# Antibody mutations at the BRCT domain of a bacterial DNA ligase

A helical arginine stood out at the binding site on the target, the BRCT domain of Anaplasma marginale DNA ligase. In the starting antibody Fv, acidic side chains and a tyrosine from the heavy chain gathered around it, while the light chain met neighbouring loops. All structures and binding effects described here were model predictions, and experiments might show something different.

Target sequence: RGSSAISGKTVVFTGTLESMSRTEAKLQAESLGAKVANSVSANTWLLVAGSNPGSKHEKALSLNVRVIDEQTWVKMVEDARS

Starting antibody: VH: QVQLQESGPGLVKPSETLSLTCTVSGFSMDDYNWHWVRQAPGKGLEWLGVIEYDGDTNYNTPFTSRLTISVDTSKNQFSLKLSSVTAADTAVYYCARSEKPYFDHWGQGTLVTVSS VL: EIVLTQSPDFQSVTPKEKVTITCRASQSVGLKIHWYQQKPDQSPKLLIKHNSELESGIPSRFSGSGSGTDFTLTINSLEAEDAATYYCQQLSDGPWTFGQGTKLEIK

Modelled complex:
Amino acid sequence: RGSSAISGKTVVFTGTLESMSRTEAKLQAESLGAKVANSVSANTWLLVAGSNPGSKHEKALSLNVRVIDEQTWVKMVEDARS
Amino acid sequence: QVQLQESGPGLVKPSETLSLTCTVSGFSMDDYNWHWVRQAPGKGLEWLGVIEYDGDTNYNTPFTSRLTISVDTSKNQFSLKLSSVTAADTAVYYCARSEKPYFDHWGQGTLVTVSS
Amino acid sequence: EIVLTQSPDFQSVTPKEKVTITCRASQSVGLKIHWYQQKPDQSPKLLIKHNSELESGIPSRFSGSGSGTDFTLTINSLEAEDAATYYCQQLSDGPWTFGQGTKLEIK
């Protein structure tokens, strides 16, 4: 698969996504070469927060991990595929 | 077909802890979010909280000090504990599943009465 | 927290009539309203998701419309089995919330 800005990066999802399931989001991220983790660490590149996120959101803030919303994630994926 | 079934004591004394288990069959719990919703007699639906498939939780604000939701994926179960109950906690308790921002499966519900 | 207010609280209707139920949100939720049916002594059942998408197995007499803050559930040619309480629900912002419910009685 082609290289992208997402390839090789660790992504975490939290909360409820509007346009896709968590399974779909995971497969989408993996298709672009990302690693999808269940927990946030200092090595996490990005937390994608859907609605009503839980403790992973707070942990990302405490570790200064970048947090984006679903709309921004969708745009990143679109940009990575173009 | 996904089935959710609540179980636990139907009668709990005031000040004690209400404890319920939801058994999930027909699906792995992976990739879904698992909720508790209750309905006091003659009243509407009240969302209590959620545990995500990876153990992350979020509780409705009035319940943050009293509510614990946990999951045991090896048993395909998730549970609710509500401490320091009063008569106001008498309700039918439902477990429910979400994938997207709506509940696509519900348990049959179990009535819990808080009474001496 | 987004408060959902349904109208009416109760409605008594004749079979085969068209019935409408409204749901108003305290702030815009876009199209992010979902509808449930709860028959007596049963658990809720998802009817409509994202305002207008019928859940699989739901009769086509059910439809949803609206946007922003004002939403309508419509039942065309009501049937006796539609006697139930109907709830709207959102998760756009804050906690998951439901409307207070609308009970339909059929004669």

Residues are numbered sequentially along each chain, without an antibody numbering scheme, which makes that arginine target Arg22. Each candidate was made from the best design so far, called the working design.

Candidate 1. The light-chain L91D variant was built from the starting antibody and was predicted to be a far weaker binder. In CDR-L3, Leu91 had rested against target Thr16, Ser51 and Asn52; with aspartate, no reliable complex emerged. Burying a charge against these uncharged residues was probably costly.

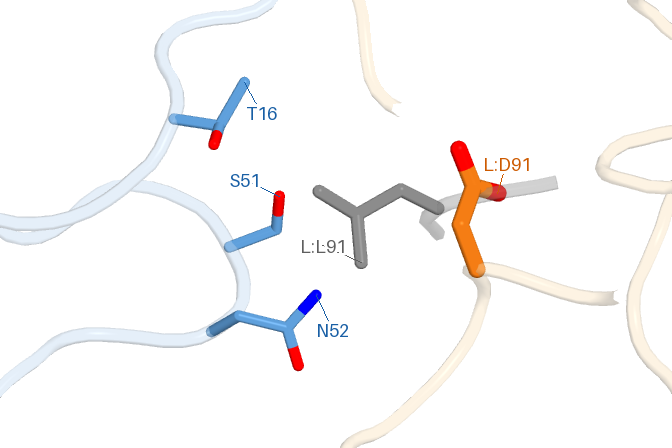
Light-chain L91D, with the old side chain gray, the new one orange, and target Thr16, Ser51 and Asn52 blue. These views use one predicted model apiece and draw its polar contacts as dashes; a bond that most other predictions lack is treated as absent in the text.

Candidate 2. Heavy-chain Y53K was a predicted loss for binding. Tyr53 of CDR-H2 had lain against target Arg22, and the lysine variant could not be placed with confidence. An aromatic ring is a good neighbour for arginine, whereas another positive charge may have been repelled.

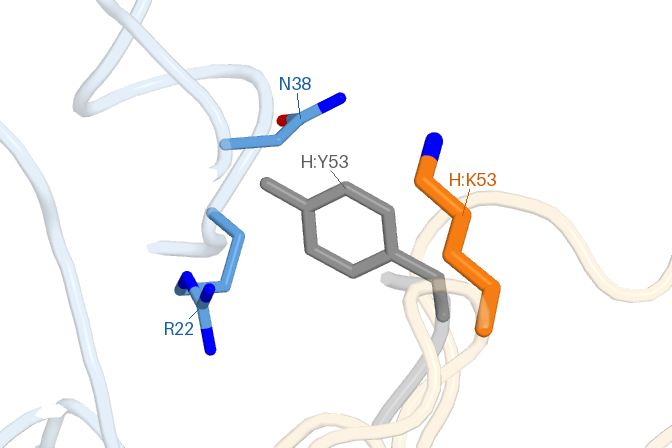
Heavy-chain Y53K with target Arg22 and Asn38.

Candidate 3. Heavy-chain D56S+T57I was evaluated next, and the result was modelled as a far looser binder than the working design. In CDR-H2, Asp56 had hydrogen-bonded to target Thr14 and Ser55 and to the backbone of Ser55 and Lys56, while heavy-chain Thr57 only grazed the target. The variant had no dependable pose. Losing the aspartate's bonds was a plausible cause, though the mutations were not separated.

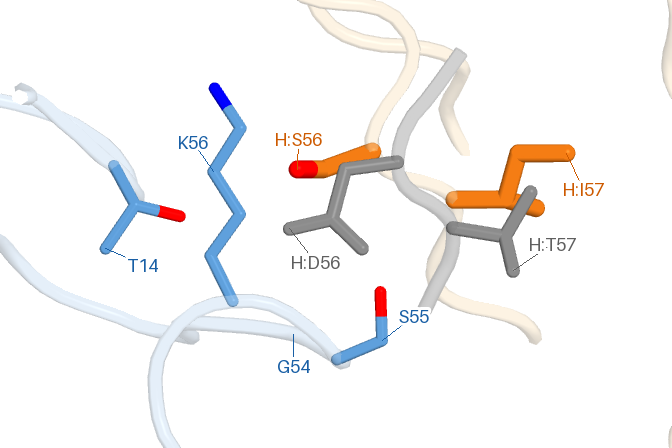
Heavy-chain D56S+T57I with target Thr14, Gly54, Ser55 and Lys56.

Candidate 4. Versus the working design, heavy-chain D56S+P101E was predicted to bind far worse, and its placement was uncertain. Besides removing Asp56 again, it replaced a CDR-H3 proline that had sat against target Thr16 and Glu18. A new acid near that glutamate could have added repulsion, but its share of the damage was unknown.

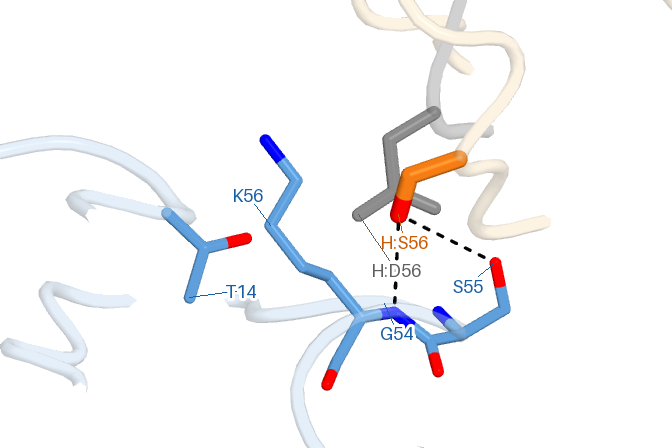
Heavy-chain D56S with target Thr14, Gly54, Ser55 and Lys56.

Candidate 5. The heavy-chain K100Y change was neutral for predicted binding. Lys100 in CDR-H3 had touched target Met20, and tyrosine reached both Met20 and Ser21. Either a long aliphatic stem or a ring apparently served here, and lysine was retained.

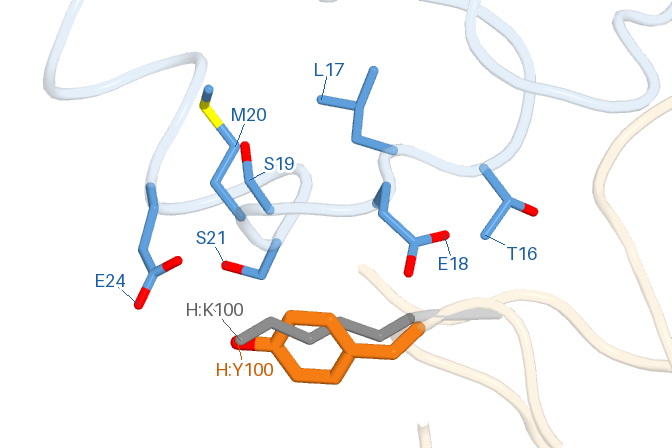
Heavy-chain K100Y with target Thr16 through Ser21 and Glu24.

Candidate 6. The light-chain S92H variant, still built from the starting antibody, was computed to be neither stronger nor weaker. Ser92 in CDR-L3 had only brushed target Ser51, whereas histidine hydrogen-bonded to it through its own backbone. Such a bond needs no particular side chain, and the mutation was not kept.

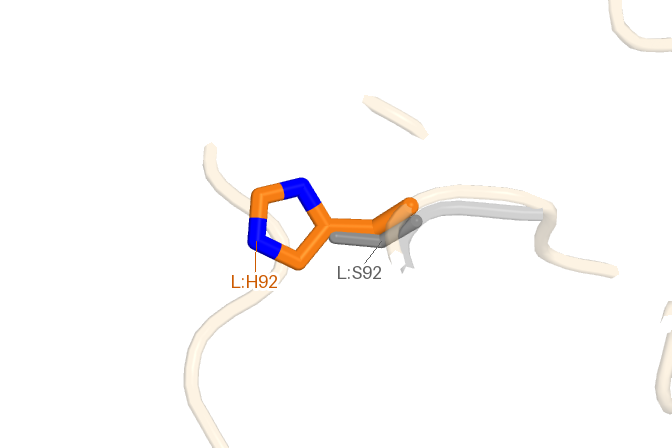
Light-chain S92H, with no target residue near enough to draw.

Candidate 7. Heavy-chain E99D was a predicted gain for binding. Glu99 in CDR-H3 had hydrogen-bonded to target Ser21; aspartate stayed against that serine but bonded to the backbone of target Arg22. Heavy-chain Asp31 in CDR-H1 traded packing against target Thr23 for contact with Arg22 and a salt bridge to Lys26, and heavy-chain Glu52 gained a hydrogen bond to target Thr14. The shorter acid may have let the loops seat better. E99D entered the working design.

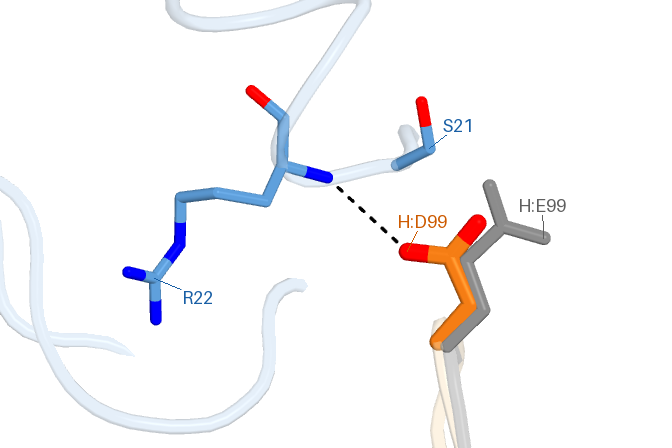
Heavy-chain E99D with target Ser21 and Arg22.

Candidate 8. When light-chain K32R was evaluated, the result was expected to bind about as tightly as the working design. Arginine preserved this CDR-L1 position's contact with target Glu18 and added a salt bridge, while light-chain Trp96 lost contact with target Thr16. A salt bridge may barely repay the cost of taking its charges out of water. Lysine stayed.

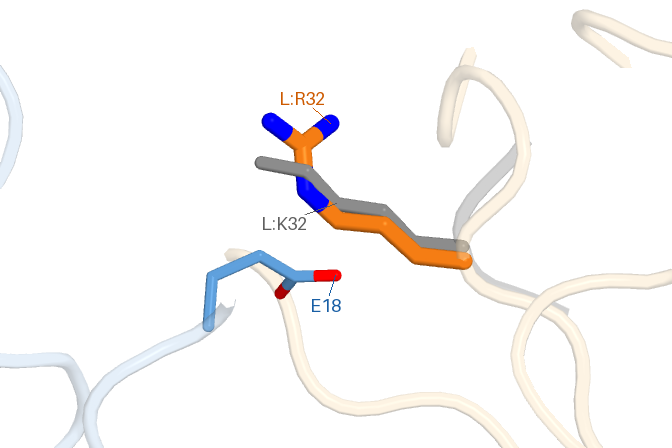
Light-chain K32R with target Glu18.

Candidate 9. Versus the working design, heavy-chain E52D bound worse in the prediction. The shorter CDR-H2 acid kept its salt bridges to target Arg22 and Lys56 but lost hydrogen bonds to target Thr14 and the Gly15 backbone. Heavy-chain Asp31 and Asp99 also gave up the contacts gained in candidate 7. Holding those salt bridges with less reach may have pulled the interface out of register.

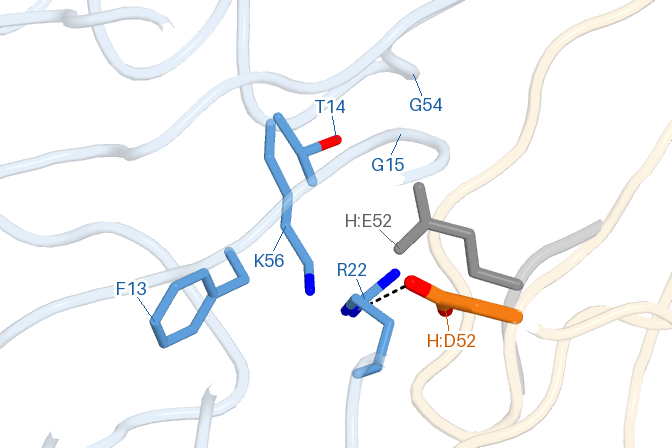
Heavy-chain E52D with target Thr14, Gly15, Arg22 and Lys56.

Candidate 10. The light-chain G94Q change hurt predicted binding severely. The backbone of Gly94 in CDR-L3 had hydrogen-bonded to target Asn52, and glutamine left no trustworthy pose. This turn may have needed glycine's small size or its unusual backbone freedom.

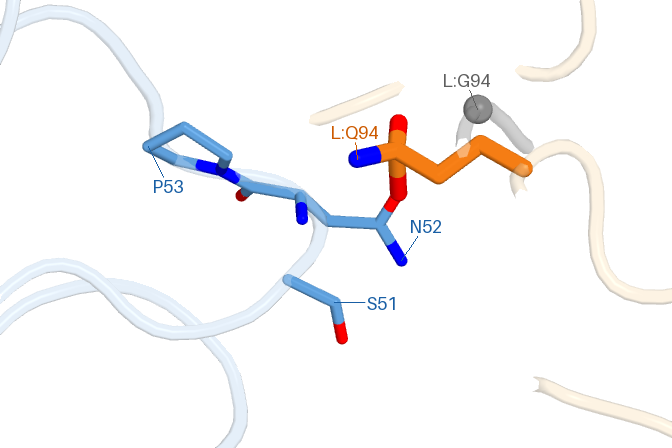
Light-chain G94Q with target Ser51, Asn52 and Pro53.

Candidate 11. The heavy-chain D31E + light-chain L91N variant was made from the working design and was modelled as much the weaker binder. Heavy-chain Asp31 had engaged target Arg22, Thr23 and Lys26, and light-chain Leu91 had covered target Thr16 and Ser51. No convincing complex remained. A polar replacement for the leucine echoed candidate 1, although the longer acid could also have contributed.

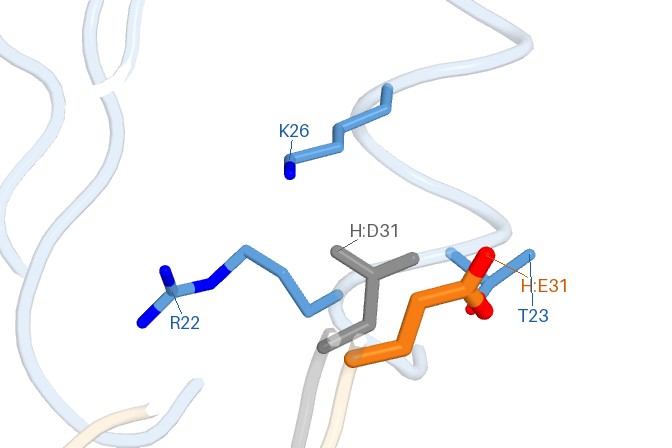
Heavy-chain D31E, laid onto the earlier design's pose, with target Arg22, Thr23 and Lys26.

Candidate 12. Heavy-chain D99E + light-chain D93Y was a computed loss for binding. The restored glutamate touched target Ser21 but lacked the bond to the Arg22 backbone, and the gains made by heavy-chain Asp31 and Glu52 in candidate 7 disappeared. Heavy-chain Asp54 gained a salt bridge to target Arg22, evidently without making up the difference. Light-chain position 93 in CDR-L3 had no lasting target contact in either form, so the reversal was the likelier cause.

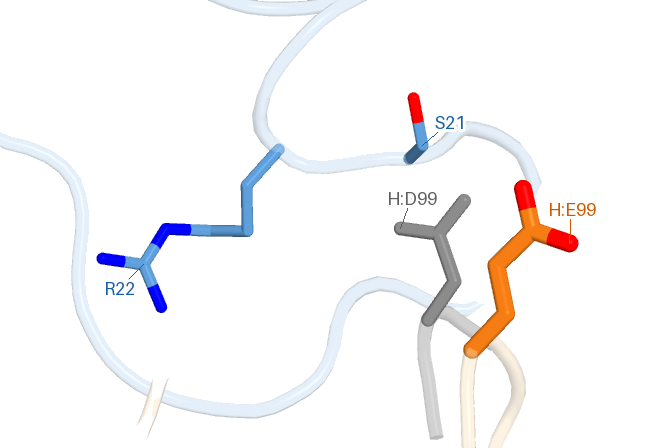
Heavy-chain D99E with target Ser21 and Arg22.

Candidate 13. Heavy-chain E52Q+D56Y came under evaluation and gave a far looser predicted binder, with no well-defined pose. Glutamine could not reproduce the salt bridges to target Arg22 and Lys56, and tyrosine put a bulky ring where aspartate had fitted against the target backbone at Ser55 and Lys56. Either mutation, or both, could have been responsible.

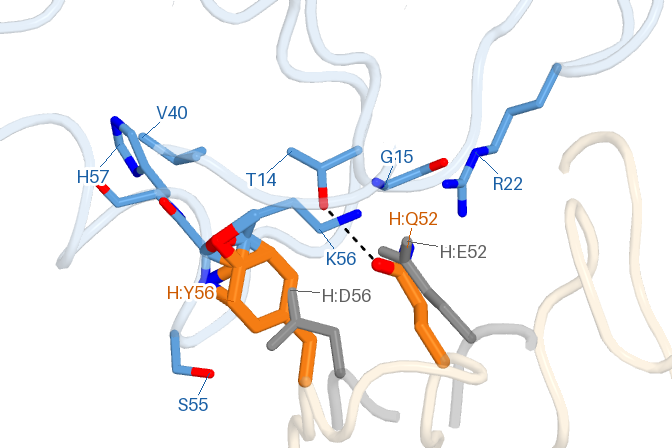
Heavy-chain E52Q+D56Y with target Thr14, Arg22, Ser55 and Lys56.

Candidate 14. Versus the working design, light-chain V29I was predicted to bind better. Neither valine nor isoleucine at this CDR-L1 position touched the target consistently, and light-chain Trp96 lost its contact with target Thr16. The contacts did not explain the gain. V29I joined heavy-chain E99D in the working design.

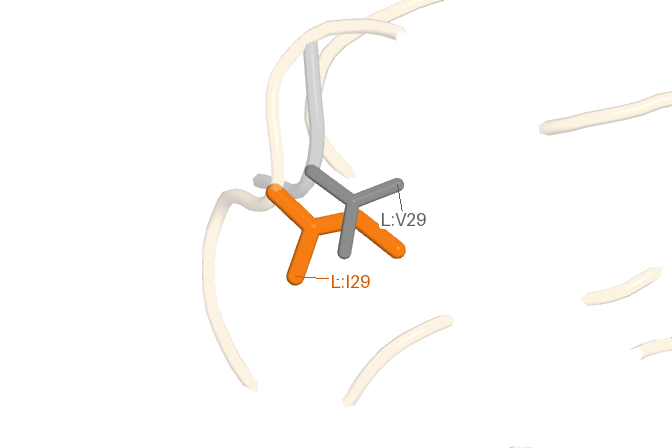
Light-chain V29I, with no target residue near enough to draw.

Candidate 15. The heavy-chain D54E+D56N change hurt modelled binding. In CDR-H2, Glu54 kept its predecessor's contacts with target Asn38 and Lys56 and added a salt bridge to Arg22. Heavy-chain Asn56 still bonded to target Ser55 and the nearby backbone, and added bonds to Thr14 and the Pro53 backbone, but no longer lay against Gly54 and Ser55. A neutral amide probably made a poorer partner there than a carboxylate, despite the added bonds.

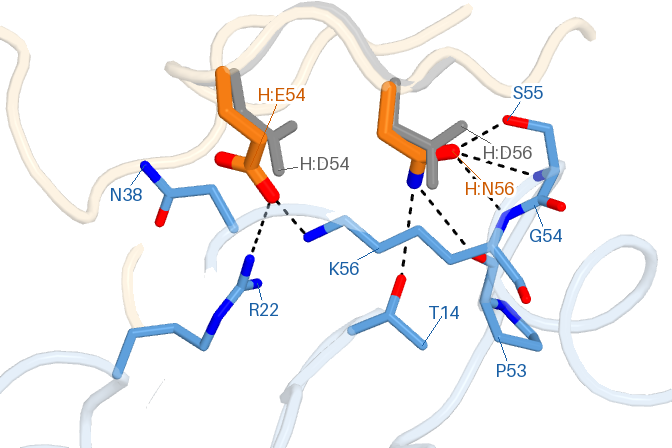
Heavy-chain D54E+D56N with target Thr14, Arg22, Asn38, Ser55 and Lys56.

Candidate 16. Built from the working design, the heavy-chain D99N + light-chain G94H variant was predicted to be far weaker and could not be positioned reliably. Heavy-chain Asp99 had rested on target Ser21, and the light-chain Gly94 backbone had bonded to target Asn52. Candidate 10 made the glycine replacement suspect, but the cost of neutralizing the aspartate was not isolated.

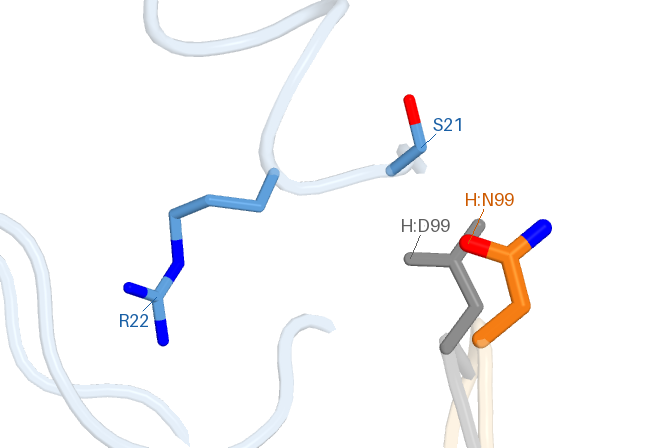
Heavy-chain D99N, laid onto the earlier design's pose, with target Ser21 and Arg22.

Candidate 17. Heavy-chain E52S + light-chain D93S was a gain for predicted binding. Neither serine held a persistent target contact, so the glutamate's hydrogen bonds and salt bridges were gone. Heavy-chain Asn58 and light-chain Gly94 also lost bonds to target Asn52. In exchange, hydrogen bonds formed from heavy-chain Tyr53 to target Lys26, from heavy-chain Asp56 to target Thr14, and between the backbones of heavy-chain Thr57 and target Ser55. A small neutral residue may have freed CDR-H2 to settle, whereas the aspartate of candidate 9 remained tethered by charge. Credit could not be divided between the mutations, and both were carried forward.

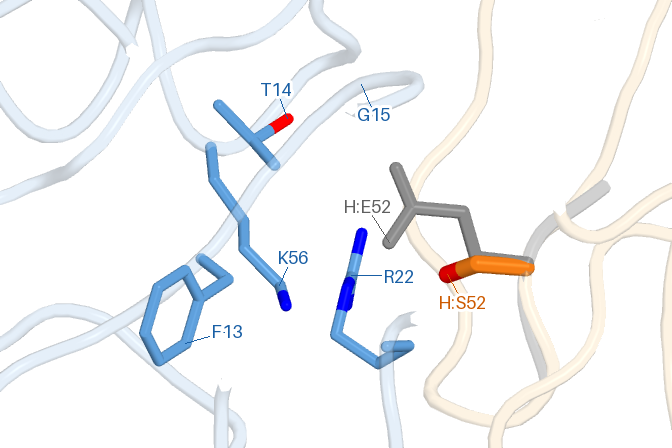
Heavy-chain E52S with target Thr14, Gly15, Arg22 and Lys56.

Candidate 18. Heavy-chain D56N was evaluated alone, and the result was computed to be a far looser binder than the working design. Aspartate had bonded to target Thr14, Ser55 and the backbone of Ser55 and Lys56; asparagine yielded no credible pose. Since the two are nearly the same size, the loss pointed to the carboxylate, which accepts hydrogen bonds well from hydroxyls and backbone NH groups. The same mutation had accompanied a milder loss in candidate 15, among different neighbours.

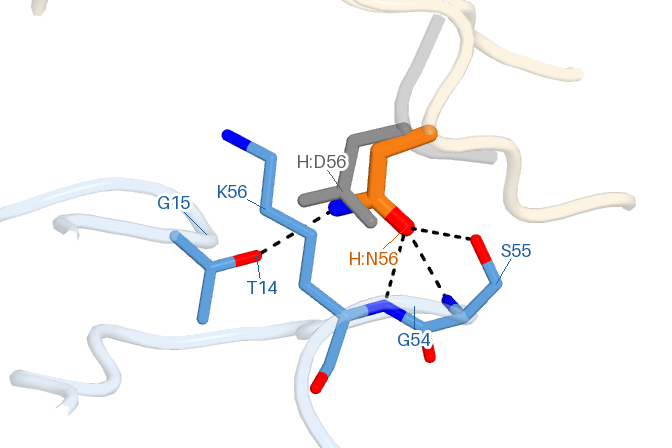
Heavy-chain D56N with target Thr14, Gly15, Gly54, Ser55 and Lys56.

The best design overall was candidate 17, carrying heavy-chain E52S+E99D and light-chain V29I+D93S. It was predicted to bind far better than the starting antibody, and its interface was modelled with confidence.

Final antibody: VH: QVQLQESGPGLVKPSETLSLTCTVSGFSMDDYNWHWVRQAPGKGLEWLGVISYDGDTNYNTPFTSRLTISVDTSKNQFSLKLSSVTAADTAVYYCARSDKPYFDHWGQGTLVTVSS VL: EIVLTQSPDFQSVTPKEKVTITCRASQSIGLKIHWYQQKPDQSPKLLIKHNSELESGIPSRFSGSGSGTDFTLTINSLEAEDAATYYCQQLSSGPWTFGQGTKLEIK

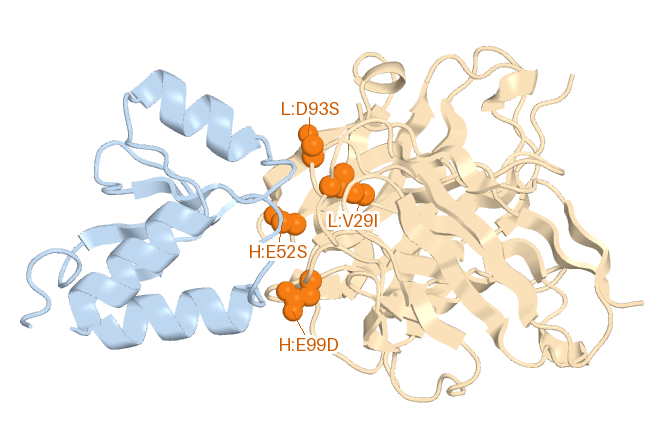
The whole final complex, with the target pale blue, the antibody pale orange, and side chains that differ from the start as orange spheres.

The predictions favored, above all, an aspartate at heavy-chain position 56, facing target Thr14, Ser55 and Lys56; every candidate that replaced it fared worse. They also preferred aspartate to glutamate at heavy-chain position 99, beside the backbone of target Arg22. Heavy-chain Asp31 and Asp54 paired with target Lys26 and Lys56, respectively, and tyrosine suited heavy-chain position 53 better than lysine on this basic surface. Near target Ser51 and Asn52, the predictions favored nonpolar light-chain Leu91 and compact light-chain Gly94. Light-chain Ile29 and the paired serines at heavy-chain 52 and light-chain 93 were favored without steady contacts of their own, while heavy-chain 100 and light-chain 32 and 92 each tolerated the one alternative tried.

The changes to avoid, on these predictions, were removing the heavy-chain Asp56 carboxylate, putting lysine at heavy-chain 53 or aspartate at heavy-chain 52, making light-chain 91 polar, and adding bulk at light-chain 94. An extra salt bridge or hydrogen bond did not by itself promise better modelled binding. This target appeared to reward short acids in the right places, on loops with room to settle against its backbone.